Engineer: The target is an Actinoplanes YbaK/prolyl-tRNA synthetase associated domain-containing protein: MESHVHARLFEMLDQSRVEYRLIHHSPGSTTEEASHFRGHPPADAAKSIVLRVRASKKESRFLLAVVPGDRRVDFRRIRTLFSAVDVSFAPLPVAEQLAGSPSGTFMPFTFHPDLDLVVDAGLMDRSEIFFNVGLADRSIAMKPAAYLSLSTPEIAEIAAG

The starting minibinder is: KISFKERRKIRKIFRPLFRAFLKARQNKKAKKKLKKIMKPFKKEIKKFEKKKSKKLFLRQYRIFMAALAKQ

Computed backbone of the complex, before any changes:
């Protein structure tokens, strides 16, 4: 089943004319499995995670945090970056609603106005990055600069370790 | 403390600049015209000169330009 955000992404790709490779592959239940099926090390995967960031008692926002596939998000670094009082995973139903696709298929792009994008600086050091595009068996490979031209994220050191 | 709203404003200002730089890297003729593309952007940069968000903007610029240089 093709998702709404999948169609939105490919419309944007068509209009931008950036170079990318579409990859059809077996569904993976983990970033490691998906990386195996796509033929690259997990470090080249752009892993997307939805977080809730509470800036004050009355102000919170959701973030799509993107880190290398072999790393985890460092909640302490997110807290410092946004001067937040608390950082947690978004509940799964909320994450899927904001991302517009099922968990495990999140793309490192935001189309929902309530979801801000932050990307780990380490991904910019890769020759290509790989990610699912709203479907479990569809992914894209593209160069970091092409990705940045489309997504224009906030970039920071947000991965652990 | 920089609000989420201010962070989004910075990204919106930065977006056309990065696309212009990327195009200039891909097309040698566009590289020669980069200064002309930079003119309206330099005006936007000056608006941040006295804001707390200046450091965030400059950090994003450096990271984006480093990523471009590797392509």
């Amino acid at each position: 089943m093709e998702s709404h955000v999948h169609a939105r992404l490919f419309e944007m790709l068509d209009q931008s004319r950036v170079e990318y490779r579409l990859i059809h592959h077996s569904p993976g239940s983990t970033t490691e499995e998906a990386s195996h099926f796509r033929g690259h090390p997990p470090a080249d995967a752009a892993k997307s995670i939805v977080l809730r960031v509470r800036a004050s008692k009355k102000e919170s926002r959701f973030l799509l945090a993107v880190v290398p596939g072999d790393r985890r998000v460092d909640f302490r670094r997110i807290r410092t970056l946004f001067s937040a009082v608390d950082v947690s995973f978004a509940p799964l139903p909320v994450a899927e609603q904001l991302a517009g696709s099922p968990s495990g298929t999140f793309m490192p792009f935001t189309f929902h106005p309530d979801l801000d994008l932050v990307v780990d600086a380490g991904l910019m050091d890769r020759s290509e990055i790989f990610f699912n595009v709203g479907l479990a068996d569809r992914s894209i490979a593209m160069k970091p600069a092409a990705y940045l031209s489309l997504s224009t994220p906030e970039i920071a050191e947000i991965a652990a370790g | 403390k920089i609000s989420f709203k201010e962070r989004r404003k910075i990204r919106k200002i930065f977006r056309p600049l990065f696309r212009a730089f990327l195009k200039a890297r891909q097309n040698k003729k566009a590289k020669k015209k980069l200064k002309k593309i930079m003119k309206p952007f330099k005006k936007e940069i000056k608006k941040f000169e006295k804001k707390k968000s200046k450091k965030l903007f400059l950090r994003q610029y450096r990271i984006f330009m480093a990523a471009l240089a590797k392509q």

Analyst: The structures and binding outcomes here are predictions, with no measurements behind them.

Engineer: Rate the binder substitution Y61F: helps, hurts, or neutral?

Analyst: It is predicted to help, and becomes the baseline. Neither ring at this helix 3 position holds a target contact, so losing the hydroxyl presumably acts indirectly. Binder I63 now meets target M124, and binder F64 and L68 reach target A145.

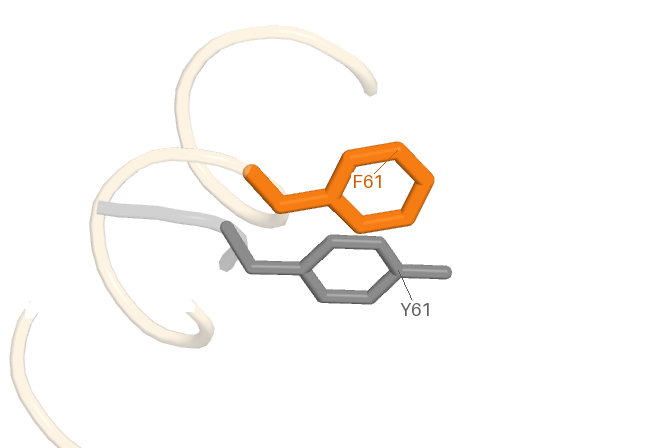
Y61F, with no target residue close enough to draw; close-ups show old side chains gray, new ones orange and target residues blue. Here and below, any dashes link polar atoms that lie close in one sampled model; the text follows the consensus of the predictions, so the two can differ.

Engineer: Rate F64H as a modification to binding.

Analyst: Neutral, by prediction, so the baseline stays. Phenylalanine rests against target A145 and L148. Histidine keeps L148, adds target I155 and hydrogen-bonds to the target's P153 backbone, apparently an even trade.

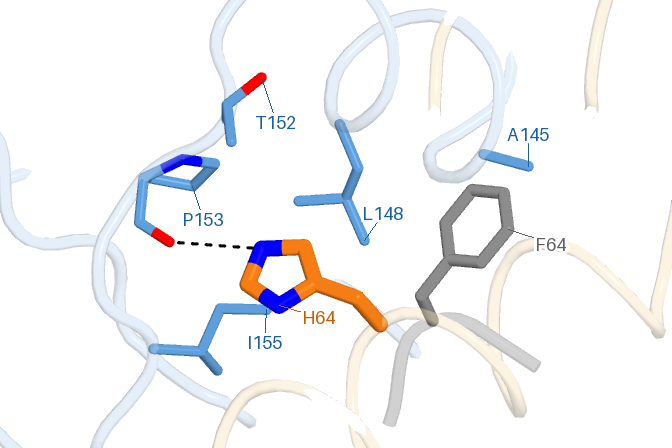
F64H, with target A145, L148, P153 and I155.

Engineer: Summarise the binding consequence of R7M+R59M+K70R.

Analyst: Greatly reduced predicted binding, with no reliable placement on the target. In the baseline, binder R7 and K70 form salt bridges with target E154 and D125, while binder R59 hydrogen-bonds to the target's I155 backbone. Methionine cannot replace those arginine bonds, a plausible cause, though no substitution is isolated.

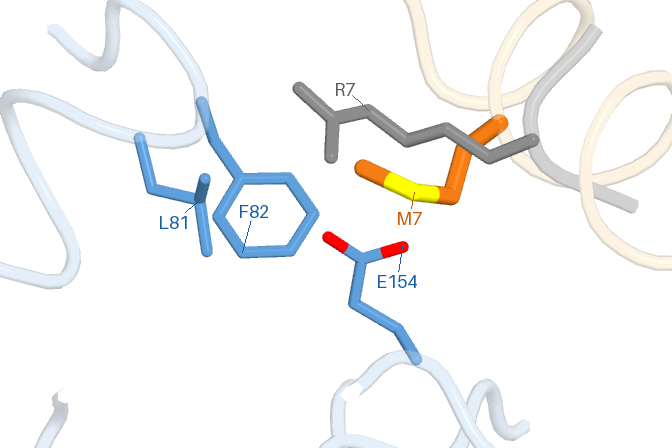
R7M, with target L81, F82 and E154.

Engineer: Does R7Y help, hurt, or do neither?

Analyst: It hurts badly in the prediction, leaving the docking uncertain. From helix 1, binder R7 pairs with target E154, lies against target F82 and hydrogen-bonds to the target's L81 backbone. A rigid, uncharged ring probably cannot combine those roles.

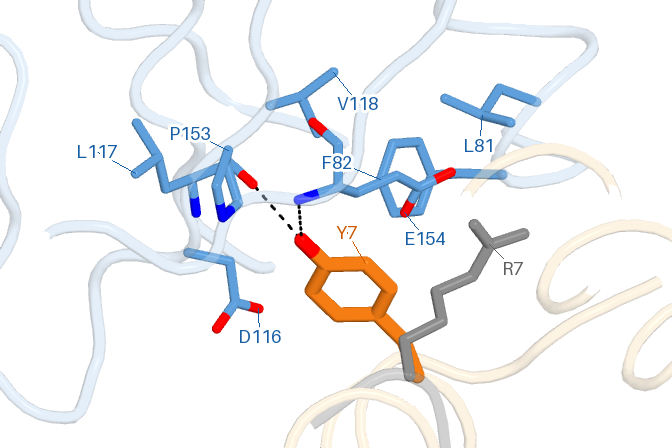
R7Y, with target L81, F82, D116 and E154.

Engineer: How does A67V rate as a modification?

Analyst: Most likely neutral, as modelled, and it is not kept. Alanine only grazes target M124, P144 and A145; valine sits against them and target L148. Binder I63 loses target M124, however, which may offset the fuller packing.

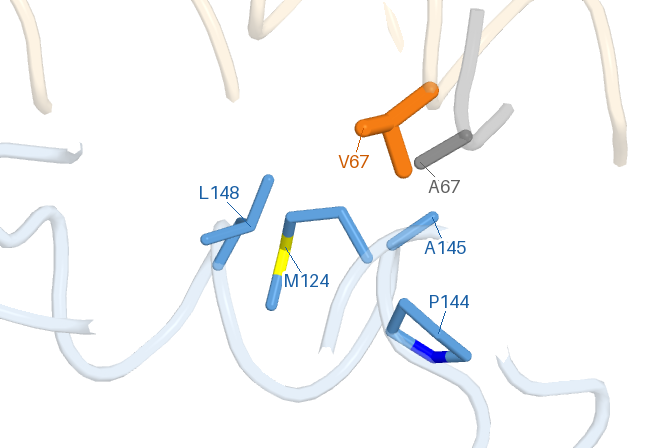
A67V, with target M124, P144, A145 and L148.

Engineer: Summarise the consequence of R7F+R11T.

Analyst: Sharply reduced binding is predicted, without a trustworthy complex. Besides replacing binder R7, this mutant removes binder R11, which pairs with target D116 and lies along target P153 and E154. Losing positive charge opposite these acids is the likely problem.

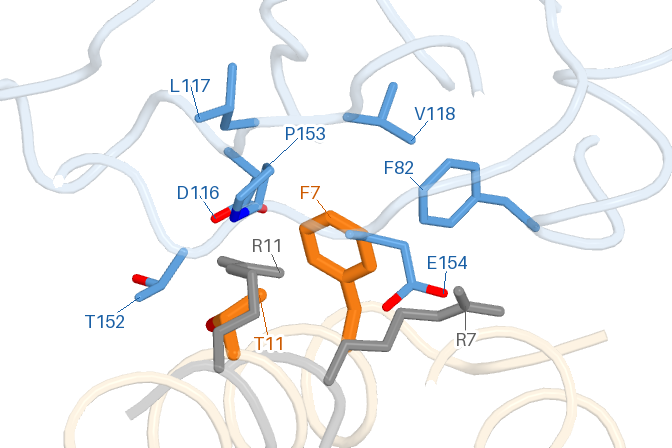
R7F+R11T, with target F82, D116, P153 and E154.

Engineer: Rate R8M+Q60V: helps, hurts, or neutral?

Analyst: It is expected to hurt severely, and its position on the target is unresolved. Binder R8 normally forms a salt bridge with target D116, and binder Q60 hydrogen-bonds to the target's I155 backbone. Nonpolar side chains can do neither; either loss could matter.

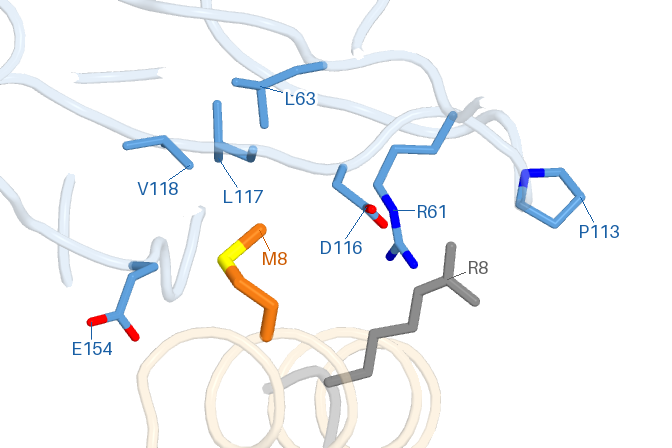
R8M, with target R61, D116 and E154.

Engineer: Rate K1M+Q60M as a modification.

Analyst: Very harmful, by prediction, again with no dependable docking. Binder K1 only brushes target S83, so suspicion falls on losing binder Q60's hydrogen bond, although Q60 has not been changed alone.

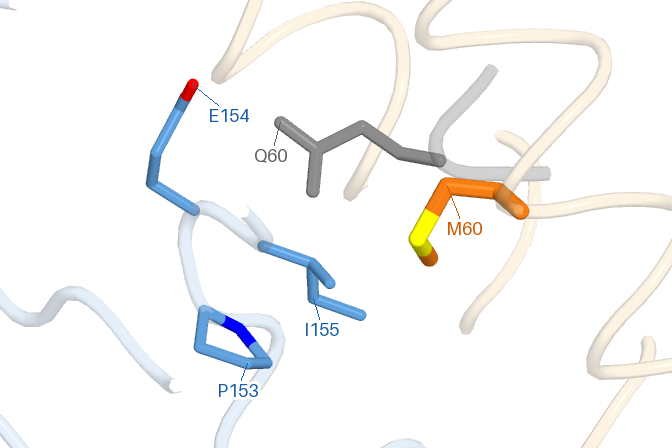
Q60M, with target P153, E154 and I155.

Engineer: What is the binding consequence of F4H+L22V+L56F?

Analyst: Essentially unaltered predicted binding, so the baseline stands. Binder H4 retains target R61 and F82 and adds a hydrogen bond to target D116. Binder position 22 swaps target A146 for A145, and position 56 stays against target E154. Binder R7 loses target F82, perhaps cancelling any gain.

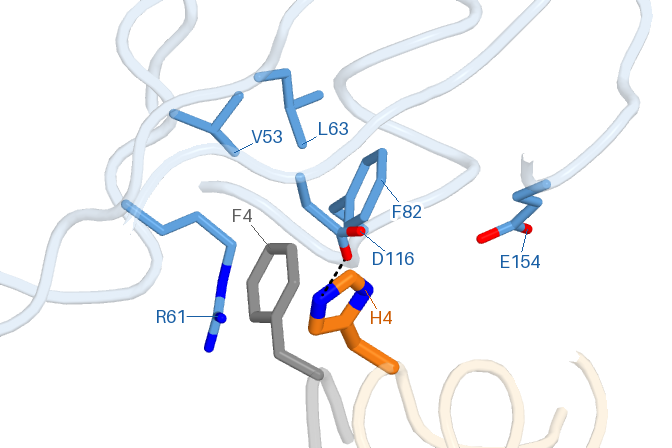
F4H, with target R61, F82 and D116.

Engineer: Rate R15S+I63Y+A67V: helps, hurts, or neutral?

Analyst: It helps in the prediction and becomes the baseline. Serine hydrogen-bonds to target T152, where arginine bonds to the target's L150 backbone. Tyrosine keeps target I155 and trades target M124 for A121, while valine covers target P144, A145 and L148. Since A67V alone is neutral, the gain probably needs at least one of its companions.

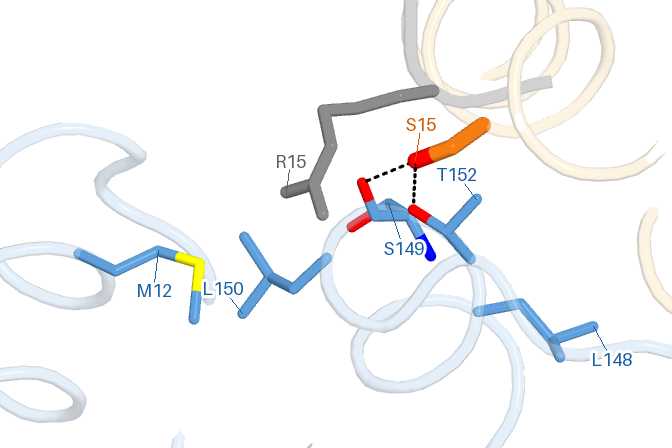
R15S, with target S149, L150 and T152.

Engineer: How does F4W+L22I rate as a modification?

Analyst: Neutral, as computed, and not carried forward. Tryptophan keeps target V53, R61 and F82, exchanging target E59 for L63 and D116. Isoleucine meets target A145 just as leucine does. Both sites seem to tolerate a similar side chain without rewarding it.

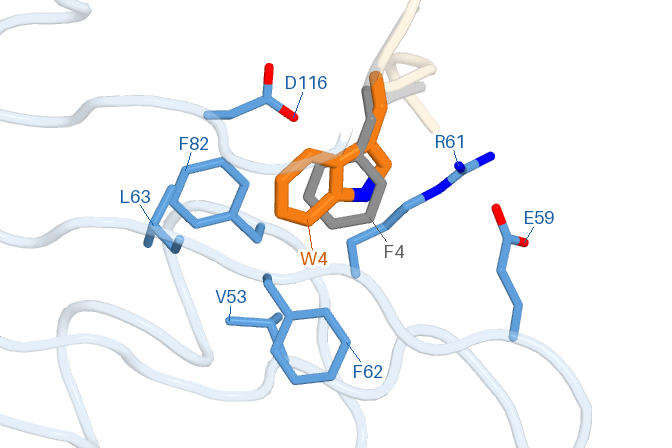
F4W, with target V53, R61, L63, F82 and D116.

Engineer: Summarise the consequence of F64H+Q71V.

Analyst: Enhanced predicted binding, making this the baseline. Histidine keeps target L148 but loses I155, and the terminal valine has less contact with target A145 than glutamine does, so the local contacts do not explain it. F64H was neutral earlier, which points tentatively to Q71V or the changed surroundings.

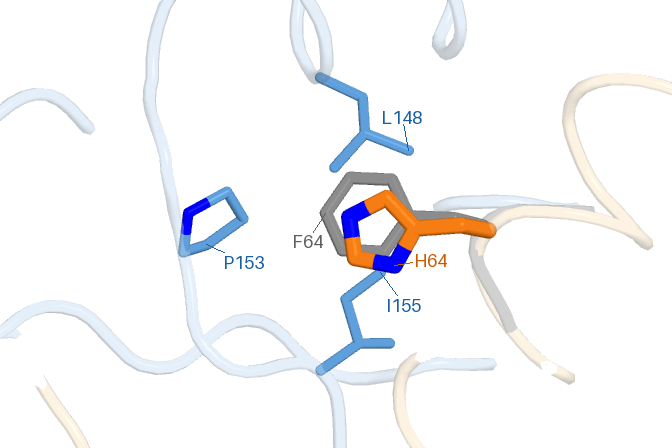
F64H, with target L148, P153 and I155.

Engineer: Does K33A+F41L help, hurt, or do neither?

Analyst: It is predicted to help, and both substitutions join the baseline. These helix 2 positions make no lasting target contact before or after. Binder K12 gains target T152, and binder H64 shifts from target L148 to I155, so the effect may come through how the helices settle.

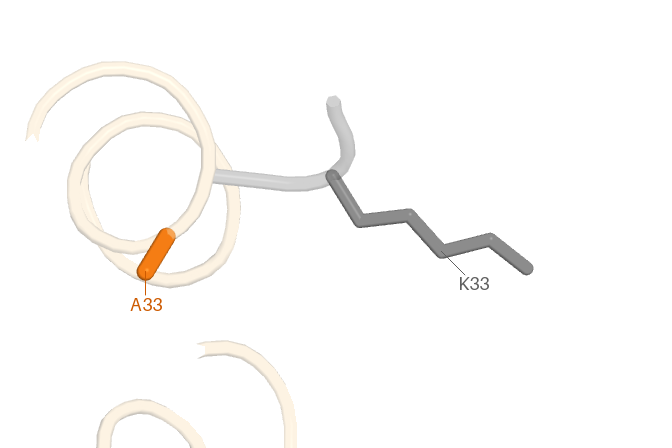
K33A, with the old binder laid onto the new pose and no target residue close enough to draw.

Engineer: Rate L68V as a modification.

Analyst: Harmful, according to the prediction. Neither residue consistently touches the target, but neighbouring binder V67 loses target P144. Valine is shorter and suits helices less well than leucine, so it may disturb the end of helix 3.

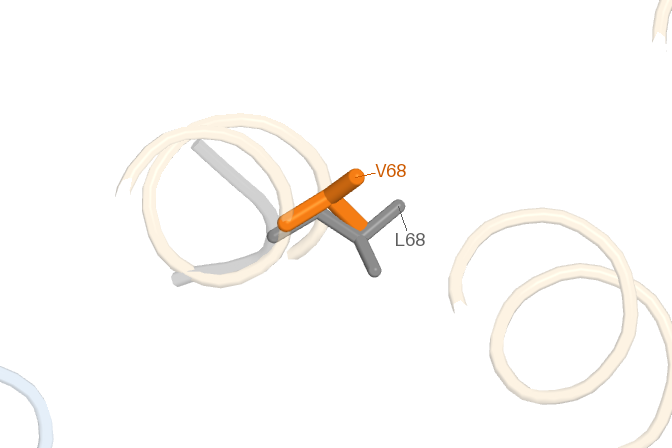
L68V, with no target residue close enough to draw.

Engineer: Summarise the binding consequence of L56W+V71Q.

Analyst: Greatly reduced predicted binding, despite added contacts. Tryptophan hydrogen-bonds to target E154, which leucine only skims, and glutamine returns to target A145. Meanwhile binder R11 loses its salt bridge with target D116 and its bond to the target's T152 backbone, which may outweigh those gains.

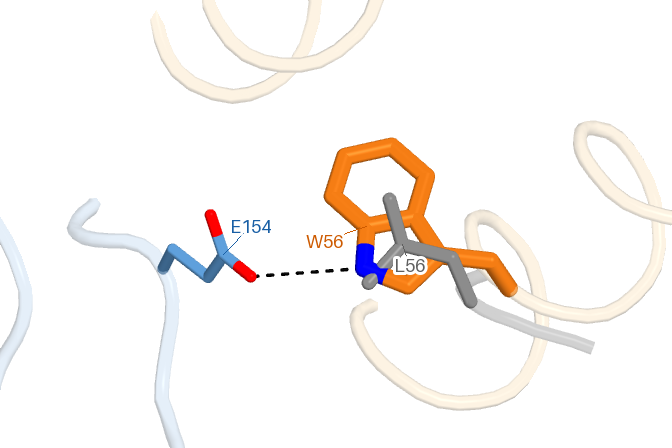
L56W, with target E154.

Engineer: Rate Y63L: helps, hurts, or neutral?

Analyst: It hurts, as modelled. Tyrosine spans target A121, I155 and A156, whereas leucine reaches only I155. This nonpolar patch seems to prefer the broader ring.

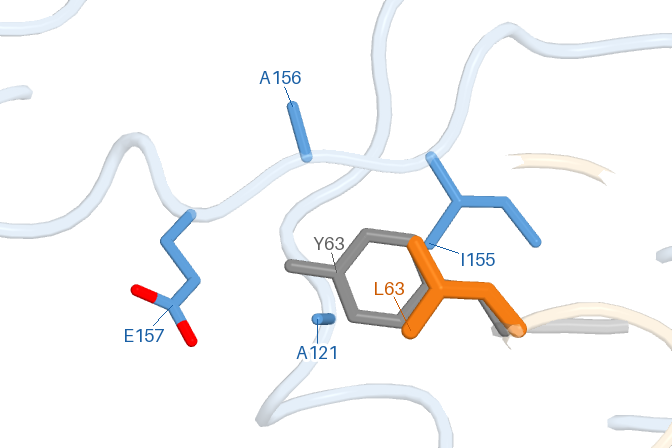
Y63L, with target A121, I155 and A156.

Engineer: How does K54R+V71Q rate as a modification?

Analyst: Very harmful, by prediction. Binder position 54 stays off the interface, and glutamine touches target A145 more than valine does, so contacts offer little explanation. Both mutants restoring Q71 fare badly, which implicates it without isolating it.

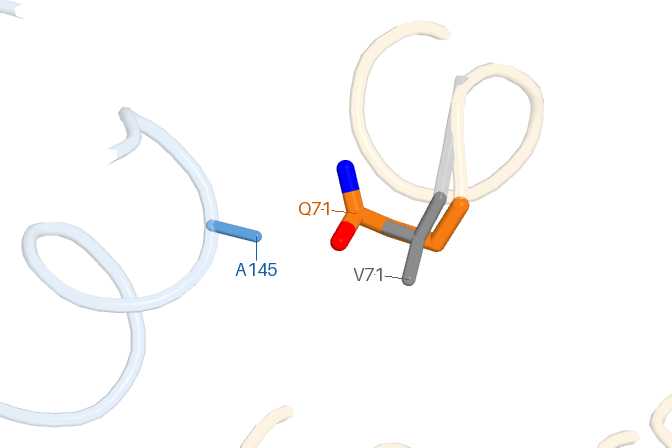
V71Q, with target A145.

Engineer: Summarise the consequence of K1H+H64I.

Analyst: Reduced predicted binding, so the baseline holds. Binder position 1 goes from grazing target S83 to hydrogen-bonding with target E59. Binder H64 rests on target I155, while isoleucine only brushes it and target L148. That looser fit may be responsible, though the effects cannot be separated.

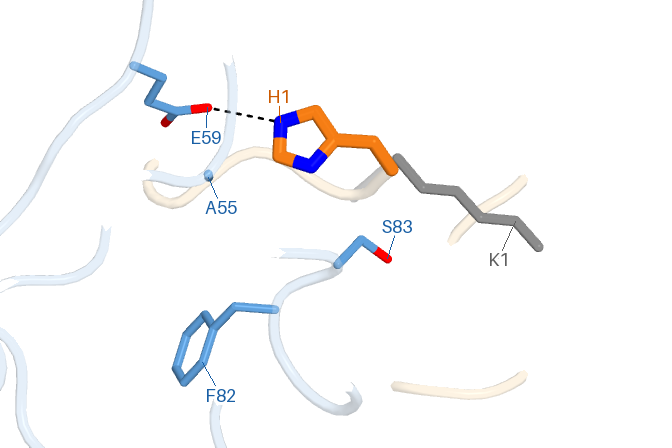
K1H, with target E59, F82 and S83.

Engineer: Which design is best overall?

Analyst: The one carrying R15S+K33A+F41L+Y61F+I63Y+F64H+A67V+Q71V. It has a confidently modelled interface and is predicted to bind far better than the start: KISFKERRKIRKIFSPLFRAFLKARQNKKAKKALKKIMKPLKKEIKKFEKKKSKKLFLRQFRYHMAVLAKV

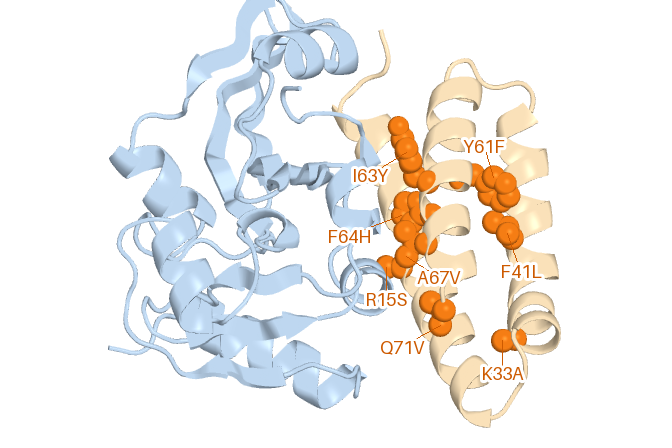
The final complex, target pale blue and binder pale orange, with side chains that differ from the start as orange spheres.

Engineer: What does this target want from a binder?

Analyst: The predictions favor arginines on helix 1 facing the target's acids: binder R7 at target E154, and binder R8 and R11 at target D116. The evidence is clearest for R7, the only one changed alone. They also appear to favor binder Q60 hydrogen-bonding to the target's strand backbone at I155. The best design adds polar links from binder S15 to target T152 and binder K70 to target D125.

Around these bonds, the favored design has a ring at binder position 4 against target R61 and F82, tyrosine at 63 over target A121, I155 and A156, and nonpolar binder F18, L22 and V67 along the target helix containing A145 and L148. Binder H64 and V71 belong to the preferred combination, as do A33, L41, F61 and L68 despite lacking direct contacts.

The predictions argue against nonpolar or aromatic replacements for those arginines or Q60, leucine at binder 63, valine at 68 and, tentatively, glutamine at 71. They also caution against judging a substitution by its new contacts alone, since established bonds can be lost elsewhere.